Scientist: The starting design is a nanobody against an HPt domain-containing protein from a Saprospiraceae bacterium.

The target sequence: MDTSIDLHLMRQIVFDDEKLLEEMIGEWIADTESRVIQMDLHFREKNQLIFKNLHDLKTNLSMISCHDLVQKCQLMIDTSVSTEKLMDEKAWSELLHEINQLIEMMKMKIV

The nanobody sequence: QVQLVESGGGLVQAGASLRLSCAASGSLSGILILSVGWYRQAPGKQRELVAAIQVVFREINYADSVKGRFTISRDRAKNMVYLQMNSLKPEDTAVYYCNFKFWVGGKEYDSWGQGTQVTVSS

Predicted complex (target, then binder):
Amino acid sequence: MDTSIDLHLMRQIVFDDEKLLEEMIGEWIADTESRVIQMDLHFREKNQLIFKNLHDLKTNLSMISCHDLVQKCQLMIDTSVSTEKLMDEKAWSELLHEINQLIEMMKMKIV
Amino acid sequence: QVQLVESGGGLVQAGASLRLSCAASGSLSGILILSVGWYRQAPGKQRELVAAIQVVFREINYADSVKGRFTISRDRAKNMVYLQMNSLKPEDTAVYYCNFKFWVGGKEYDSWGQGTQVTVSS
């Protein structure tokens, strides 16, 4: 999991402005933290919005080039497409743990 | 681009049974079907849910007015959805519509059939 973060895309968006980059990272952290909470709630409540949450999370992960987690999110979606079943609790908990670790790594970028 | 065609409607006497069918066609590759169901609209009334299957969650929802009399089922391999309607009442008279809700590429879409008339005479 270590060193999978690449801020190249964010730097392009803010034209290498370091103050704007820090603001964008902070917004990414806040949005991703909120999304993790909503996703877990939707999973527990069997709310179909979980699929939109997974899809939107891929965008956040792609922004920092976390391709392994992008693939994991996509695999969970694709498995539901093929099986018409929701991912199991263990796989879900592992995903959330990995994303929370990633959030902590991103917080270190602005310390 | 999911197309739905209903069939099986008609005129029947109270207490009779009917079975509605809904055939889904079109490009289904990469589509997550979230729900399949039946809605109905009586003259002068708004369209209301009759029965739906929440596909991924394995849950079935029925309107209170049809519980115990109607049964929704699905044949995934044939892309068919059925509504078995038993003990029909005049109050069940309506146009019945098939609905698929599906998700692809981050967006939800609805597909509706054109409807089939069910008329129950007293």
């Amino acid at each position: 999991m270590d060193t999978s973060i690449d801020l190249h895309l964010m730097r392009q968006i803010v034209f290498d402005d370091e103050k704007l980059l820090e603001e964008m990272i902070g917004e990414w952290i806040a949005d991703t933290e909120s999304r993790v909470i909503q996703m877990d709630l939707h999973f527990r409540e069997k709310n179909q919005l979980i699929f939109k949450n997974l899809h939107d999370l891929k965008t956040n992960l792609s922004m920092i080039s976390c391709h392994d987690l992008v693939q994991k999110c996509q695999l969970m979606i694709d498995t539901s497409v093929s099986t018409e079943k929701l991912m199991d609790e263990k796989a879900w908990s592992e995903l959330l743990h990995e994303i929370n670790q990633l959030i902590e790594m991103m917080k270190m970028k602005i310390v | 681009q999911v197309q739905l065609v209903e069939s099986g409607g008609g005129l029947v006497q109270a207490g009779a049974s009917l079975r509605l069918s809904c055939a889904a066609s079109g490009s289904l590759s990469g589509i997550l079907i979230l729900s399949v169901g039946w809605y109905r609209q009586a003259p002068g009334k708004q369209r209301e849910l009759v029965a739906a299957i929440q596909v991924v969650f394995r849950e079935i929802n029925y309107a209170d007015s049809v519980k115990g009399r109607f049964t929704i089922s699905r044949d995934r391999a044939k892309n068919m959805v059925y509504l078995q309607m038993n003990s029909l009442k005049p109050e069940d008279t309506a146009v019945y519509y098939c609905n698929f809700k599906f998700w692809v590429g981050g967006k939800e879409y609805d597909s509706w059939g054109q409807g089939t008339q069910v008329t129950v005479s007293s």

How does it sit?

Colleague: Numbering each chain sequentially, it covers the target's helical surface around F51 and neighbouring loops. The binder's L32 and L34 in CDR1, V56 in CDR2 and W103 in CDR3 surround that ring. Its F57 lies against the target's K46, N47, Q48 and L86. Binder E59 forms a salt bridge with target K46, and framework R74 and R76 pair with target E84. These structures and every outcome come from computational prediction, with no binding measured.

Scientist: What does E108D, in CDR3, do?

Colleague: The mutant ranks about level with the start, which remains the baseline. Glutamate only grazes the target's Q48, and the shorter aspartate grazes L49 instead. The charge is preserved, and there seems little contact to lose.

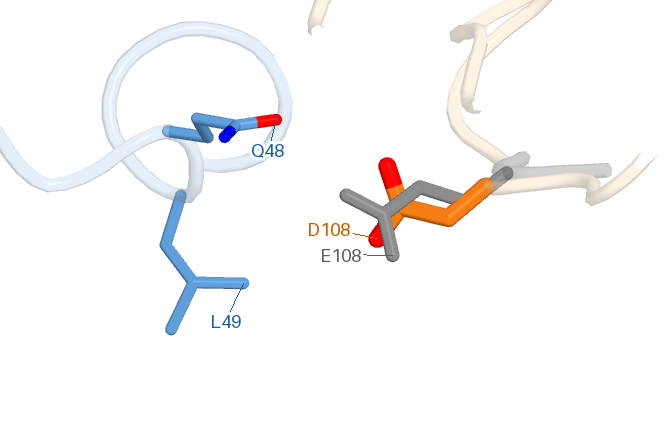
E108D beside the target's Q48 and L49, with the old side chain gray, the new one orange and target residues blue. These views use one predicted model apiece and draw its polar contacts as dashes; some don't hold up in repeat predictions, and the text doesn't count them.

Scientist: And V56N, in CDR2?

Colleague: It is predicted to diminish binding sharply, so valine stays. V56 nestles against the target's F51, K85 and L86, whereas the mutant has no reliable placement. A polar amide probably suits this largely greasy spot poorly.

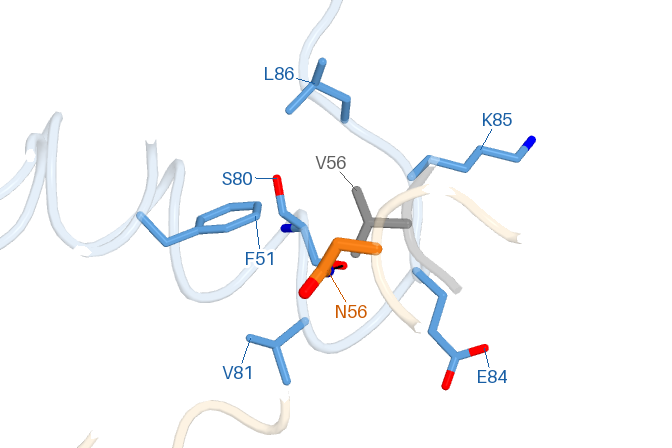
V56N with the target's F51, E84, K85 and L86.

Scientist: What about W103F, in CDR3?

Colleague: The modelled interface improves, and this becomes the baseline. Phenylalanine keeps tryptophan's contacts with the target's F51 and H55 but trades I77 for K52. The binder's E108 also settles against Q48. The smaller ring may fit more comfortably while still offering an aromatic face.

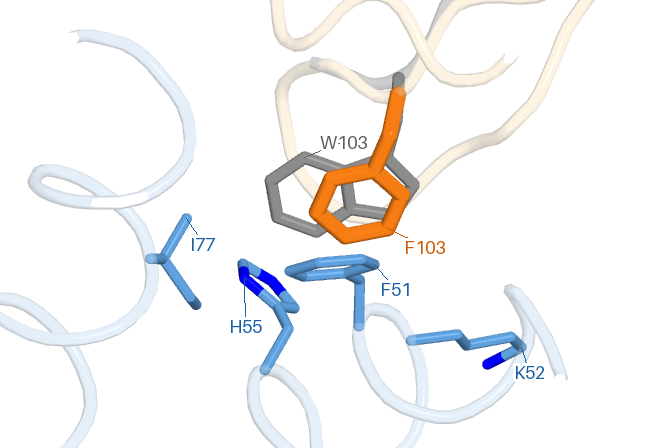
W103F with the target's F51, K52, H55 and I77.

Scientist: Suppose V56G is combined with F103W.

Colleague: That ranks far lower and is dropped. No dependable pose emerges. Restoring tryptophan makes this simply the starting design with V56G, which implicates glycine: it has no side chain to rest against the target's F51, K85 and L86.

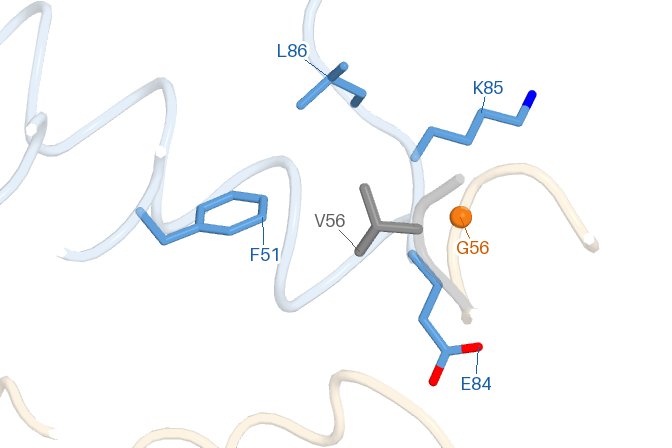
V56G laid onto the earlier design's pose, near the target's F51, E84, K85 and L86.

Scientist: How do L32F, R58K and F103E fare together?

Colleague: They are expected to reduce affinity greatly, and none is kept. The mutant's position is uncertain. In the baseline, L32 meets the target's F51, S80 and V81, R58 hydrogen-bonds to the E84 backbone, and F103 leans on F51. Extra bulk, a shorter basic side chain or an acid replacing a ring could each be responsible.

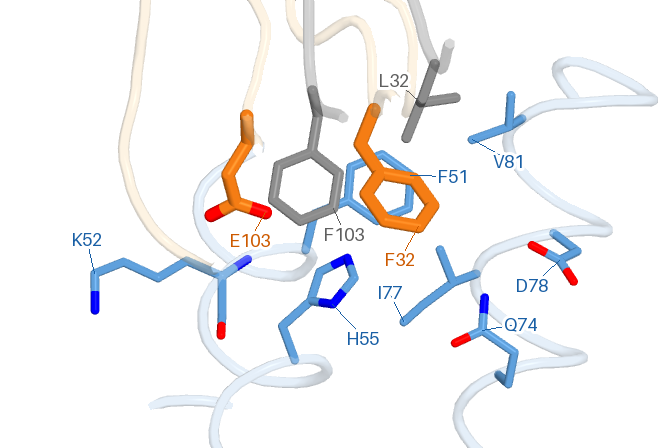
L32F and F103E with target residues including F51, K52, H55 and V81.

Scientist: What happens with G106F, in CDR3?

Colleague: The modelled interface deteriorates badly, so glycine stays. G106 skims the target's K52 and H55, and with phenylalanine the binder cannot be placed with confidence. There may be no room for a ring, or the loop may need glycine's backbone freedom.

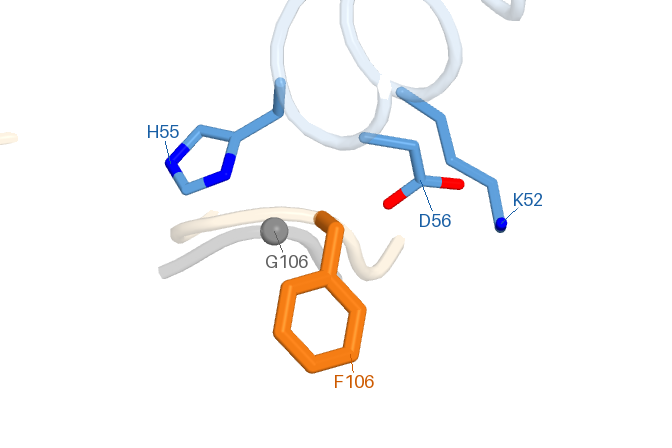
G106F with the target's K52, H55 and D56.

Scientist: And V56G and F103W with G105S?

Colleague: This mutant ranks far below the baseline and is discarded, with no trustworthy pose. G105 only brushes the target's H55. Since the other substitutions already fare badly without it, all we learn about serine is that it offers no rescue.

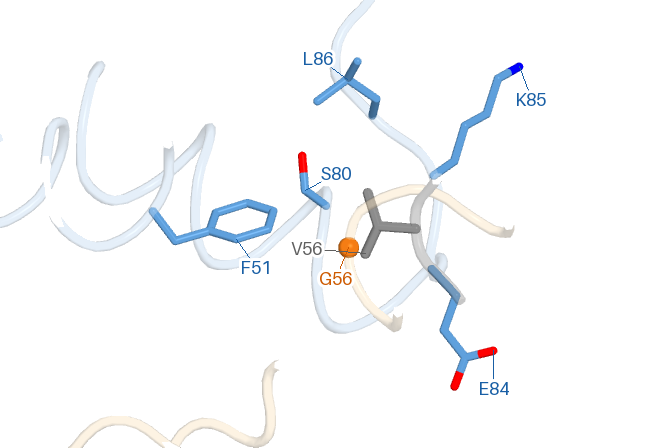
V56G with the target's F51, S80, E84, K85 and L86.

Scientist: What does F57L do in CDR2?

Colleague: It is predicted to bind much more weakly, so the baseline holds. F57 spans the target's K46, N47, Q48 and L86, but leucine yields no convincing arrangement. Hydrophobicity alone seems insufficient where a broad, flat ring can cover the surface.

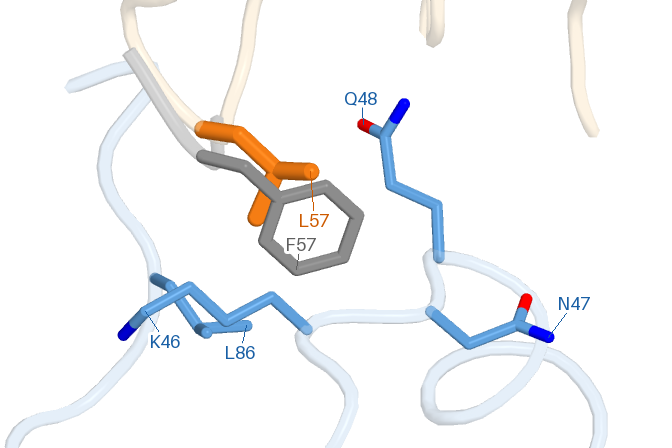
F57L with the target's K46, N47, Q48 and L86.

Scientist: How about F57P with R58Q?

Colleague: The pair ranks much lower and is left behind, with the pose unresolved. Proline removes that same ring and constrains the backbone, while glutamine replaces an arginine touching the target's K85 and E84 backbone. Ring loss is a plausible cause, given F57L, but the effects cannot be separated.

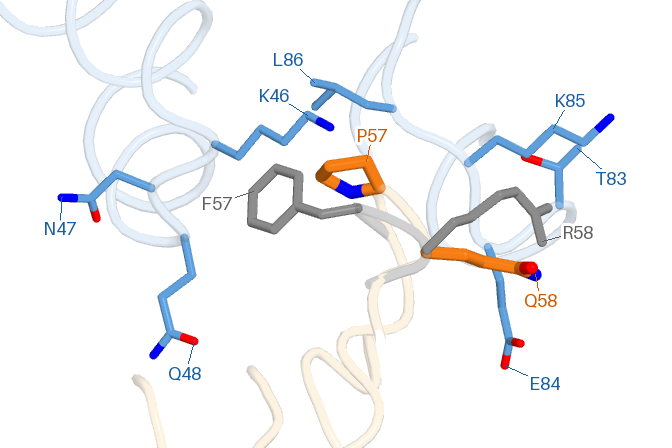
F57P and R58Q laid onto the earlier design's pose, near the target's K46, Q48, E84, K85 and L86.

Scientist: And L32I, in CDR1?

Colleague: A large drop in affinity is expected, so leucine stays. Its fit against the target's F51, S80 and V81 gives way to an uncertain placement. Isoleucine is the same size but branches nearer the backbone, suggesting that shape matters here.

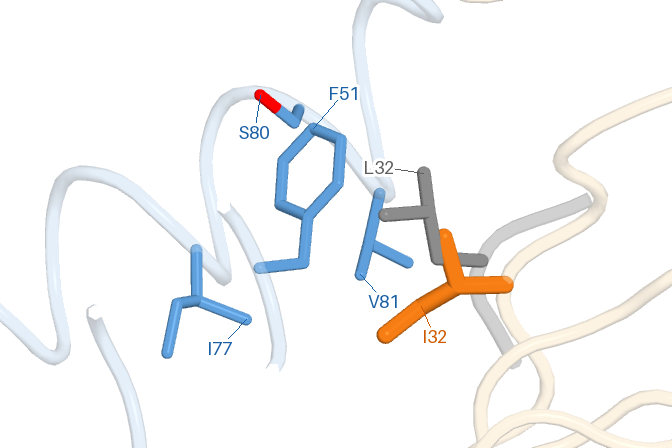
L32I laid onto the earlier design's pose, near the target's F51, I77, S80 and V81.

Scientist: What comes of F57W, K101D and E108D?

Colleague: Together they are predicted to boost binding, and all enter the baseline. W57 covers the target's K46, N47, Q48 and L86, as phenylalanine did. Position 101 in CDR3 grazes Q48 before and after. D108 gives up glutamate's hydrogen bond to Q48, and the binder's R58 loses its bond to the E84 backbone. A broader ring may help, as may more negative charge near a lysine-bearing surface, but no substitution earns individual credit.

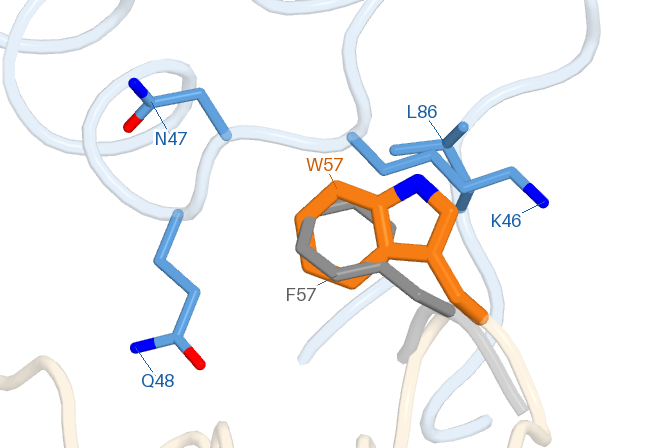
F57W with the target's K46, N47, Q48 and L86.

Scientist: What about V56M?

Colleague: It ranks lower, and valine is retained. Methionine still meets the target's F51 and K85 but exchanges L86 for E84, and the binder's R58 regains its backbone hydrogen bond. Alongside asparagine and glycine, this suggests that the site favors a compact hydrophobic side chain.

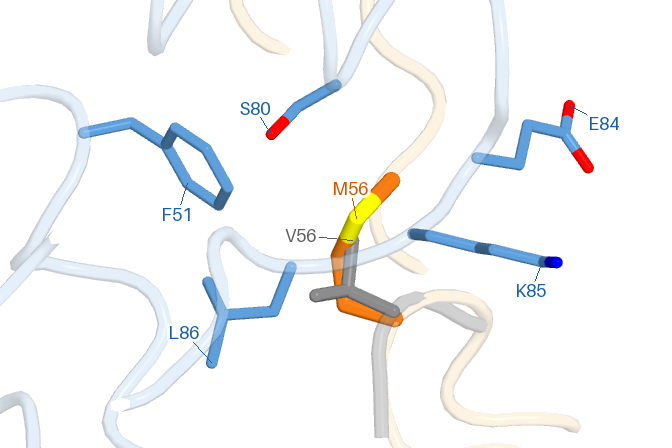
V56M with the target's F51, E84, K85 and L86.

Scientist: Take V55L, R58L and F103G together.

Colleague: The modelled interface deteriorates severely, and the baseline stands. No credible pose remains. Beforehand, the binder's V55 rests on the target's E84, R58 on K85, and F103 on F51 and K52. Deleting the ring could leave a gap, though either leucine might also disturb CDR2.

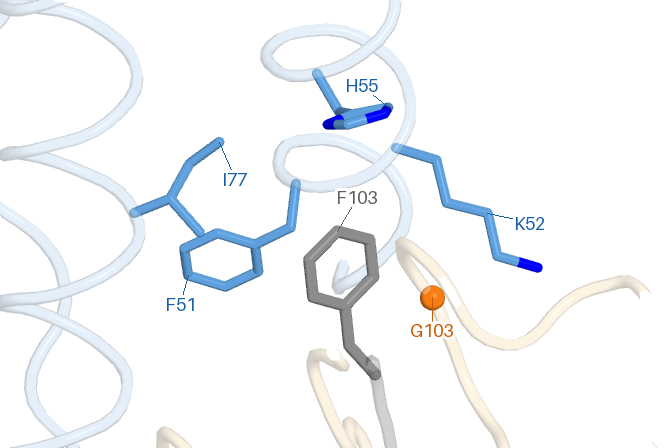
F103G with the target's F51, K52, H55 and I77.

Scientist: And L32V, L34W and S35P, all in CDR1?

Colleague: This mutant is predicted to bind far more weakly and is set aside. Its placement is unreliable. It shrinks one leucine touching the target's F51, enlarges the other, which also meets Q48, and puts proline at a position near Q48. Any of these could upset the loop's fit.

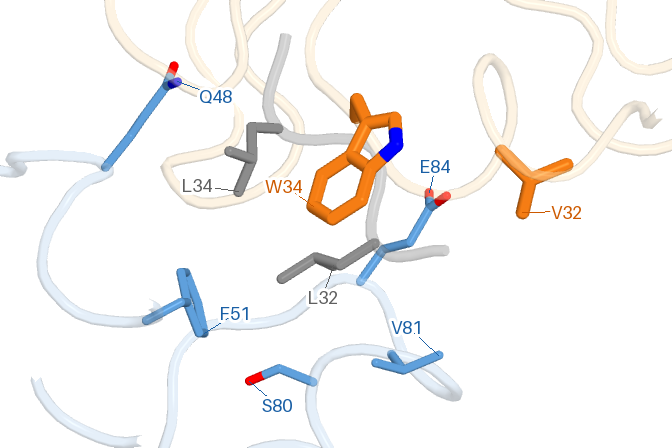
L32V and L34W laid onto the earlier design's pose, near the target's Q48, F51, S80 and V81.

Scientist: What do I31T and F102Y do?

Colleague: They are expected to enhance affinity, and both join the baseline. Position 31 in CDR1 just brushes the target's V81 either way, and position 102 in CDR3 makes no consistent target contact. Both gain a hydroxyl, but the contacts do not explain the result.

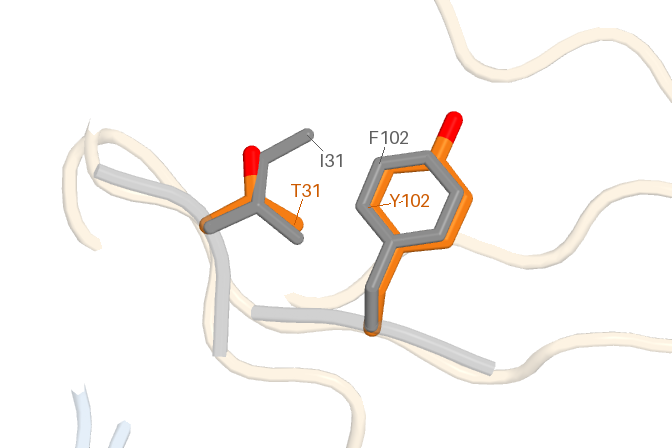
I31T and F102Y, with no target residue close enough to be drawn.

Scientist: How about L34Q, Q54E and G106D?

Colleague: The combination ranks far lower and is not adopted. The prediction settles on no clear pose. L34Q makes a contact with the target's Q48 and F51 polar, and G106D puts an acid near the target's D56, where repulsion is possible. Q54 in CDR2 has no regular target contact. The cause remains open.

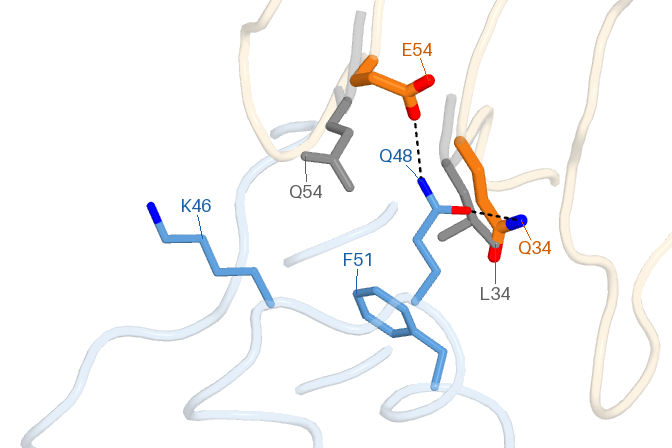
L34Q and Q54E with the target's K46, Q48 and F51.

Scientist: And T31P, F103W and D108E?

Colleague: They are predicted to diminish binding greatly, so none carries forward. P31 grazes the target's V81 as threonine does, W103 trades K52 for I77, and E108 hydrogen-bonds to Q48, while the binder's W57 loses contact with Q48. The result agrees with the earlier preference for F103, though proline or glutamate may contribute.

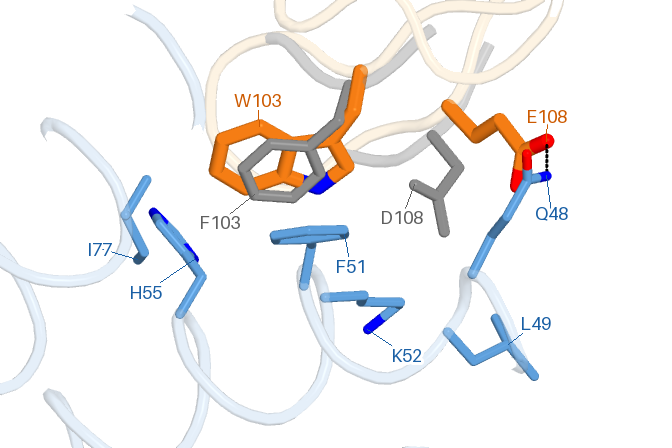
F103W and D108E with the target's Q48, L49, F51, K52, H55 and I77.

Scientist: What happens with I33V and G106P?

Colleague: Predicted binding is much weaker, leaving the baseline unchanged. Position 33 in CDR1 stays in faint contact with the target's E84. Proline presses on the target's H55, which glycine only skims, but the binder's V56 and W57 both lose L86. Either substitution might shift the binder enough to loosen CDR2.

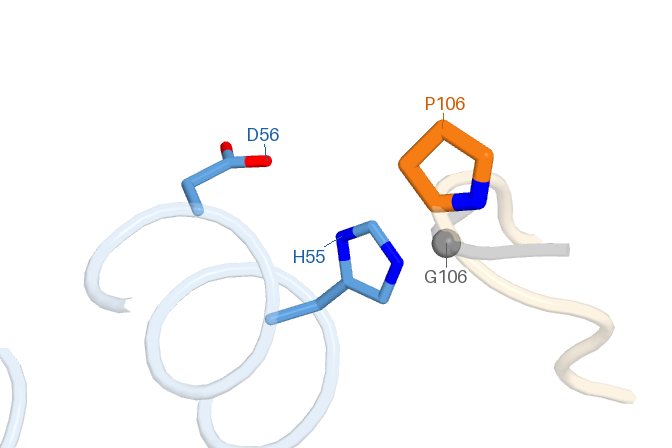
G106P with the target's H55 and D56.

Scientist: And S35N with D108T?

Colleague: That mutant ranks far lower and is not retained. Asparagine preserves serine's hydrogen bond to the target's Q48. Threonine loses aspartate's light contacts with L49 and K52, and the binder's F103 comes away from H55. Losing an acid near K52 or crowding position 35 could be the reason.

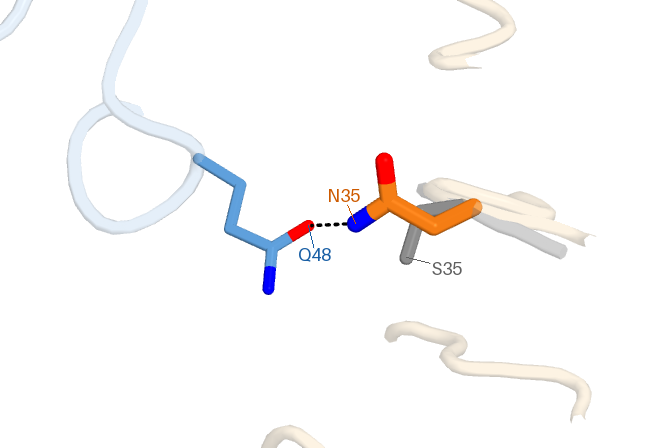
S35N with the target's Q48.

Scientist: Which design is best overall?

Colleague: The one carrying I31T, F57W, K101D, F102Y, W103F and E108D. It ranks far higher than the start, and its interface is predicted with confidence.

Its sequence: QVQLVESGGGLVQAGASLRLSCAASGSLSGTLILSVGWYRQAPGKQRELVAAIQVVWREINYADSVKGRFTISRDRAKNMVYLQMNSLKPEDTAVYYCNFDYFVGGKDYDSWGQGTQVTVSS

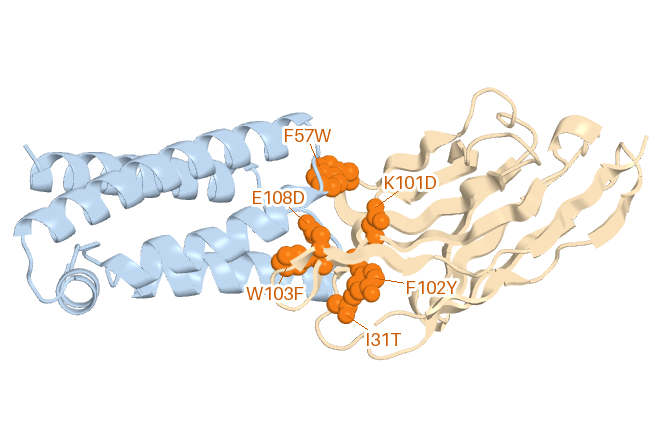
The whole final complex, with the target pale blue, the binder pale orange and side chains that differ from the start as orange spheres.

Scientist: So what does this target want from a binder?

Colleague: The predictions favor a closely fitted hydrophobic collar around the target's F51: leucine at binder position 32, compact valine at 56 and phenylalanine over tryptophan at 103. L34 completes it, though it is never varied alone. Position 57 suits a broad aromatic ring, with the final tryptophan covering the target's K46, N47, Q48, I50 and L86.

Around that core, binder S35 hydrogen-bonds to target Q48, E59 pairs with K46, and R74 and R76 pair with E84, with R76 also bonding to the V81 and S82 backbone. Those salt bridges persist in the final model, but no substitution tests them.

The predictions argue against altering leucine's shape at 32, putting a polar, long or absent side chain at 56, and removing the ring at 57. Glycine at 106 and the ring at 103 also look worth keeping, although some of that evidence comes from combined substitutions. An extra hydrogen bond does not appear to make up for a poorer fit.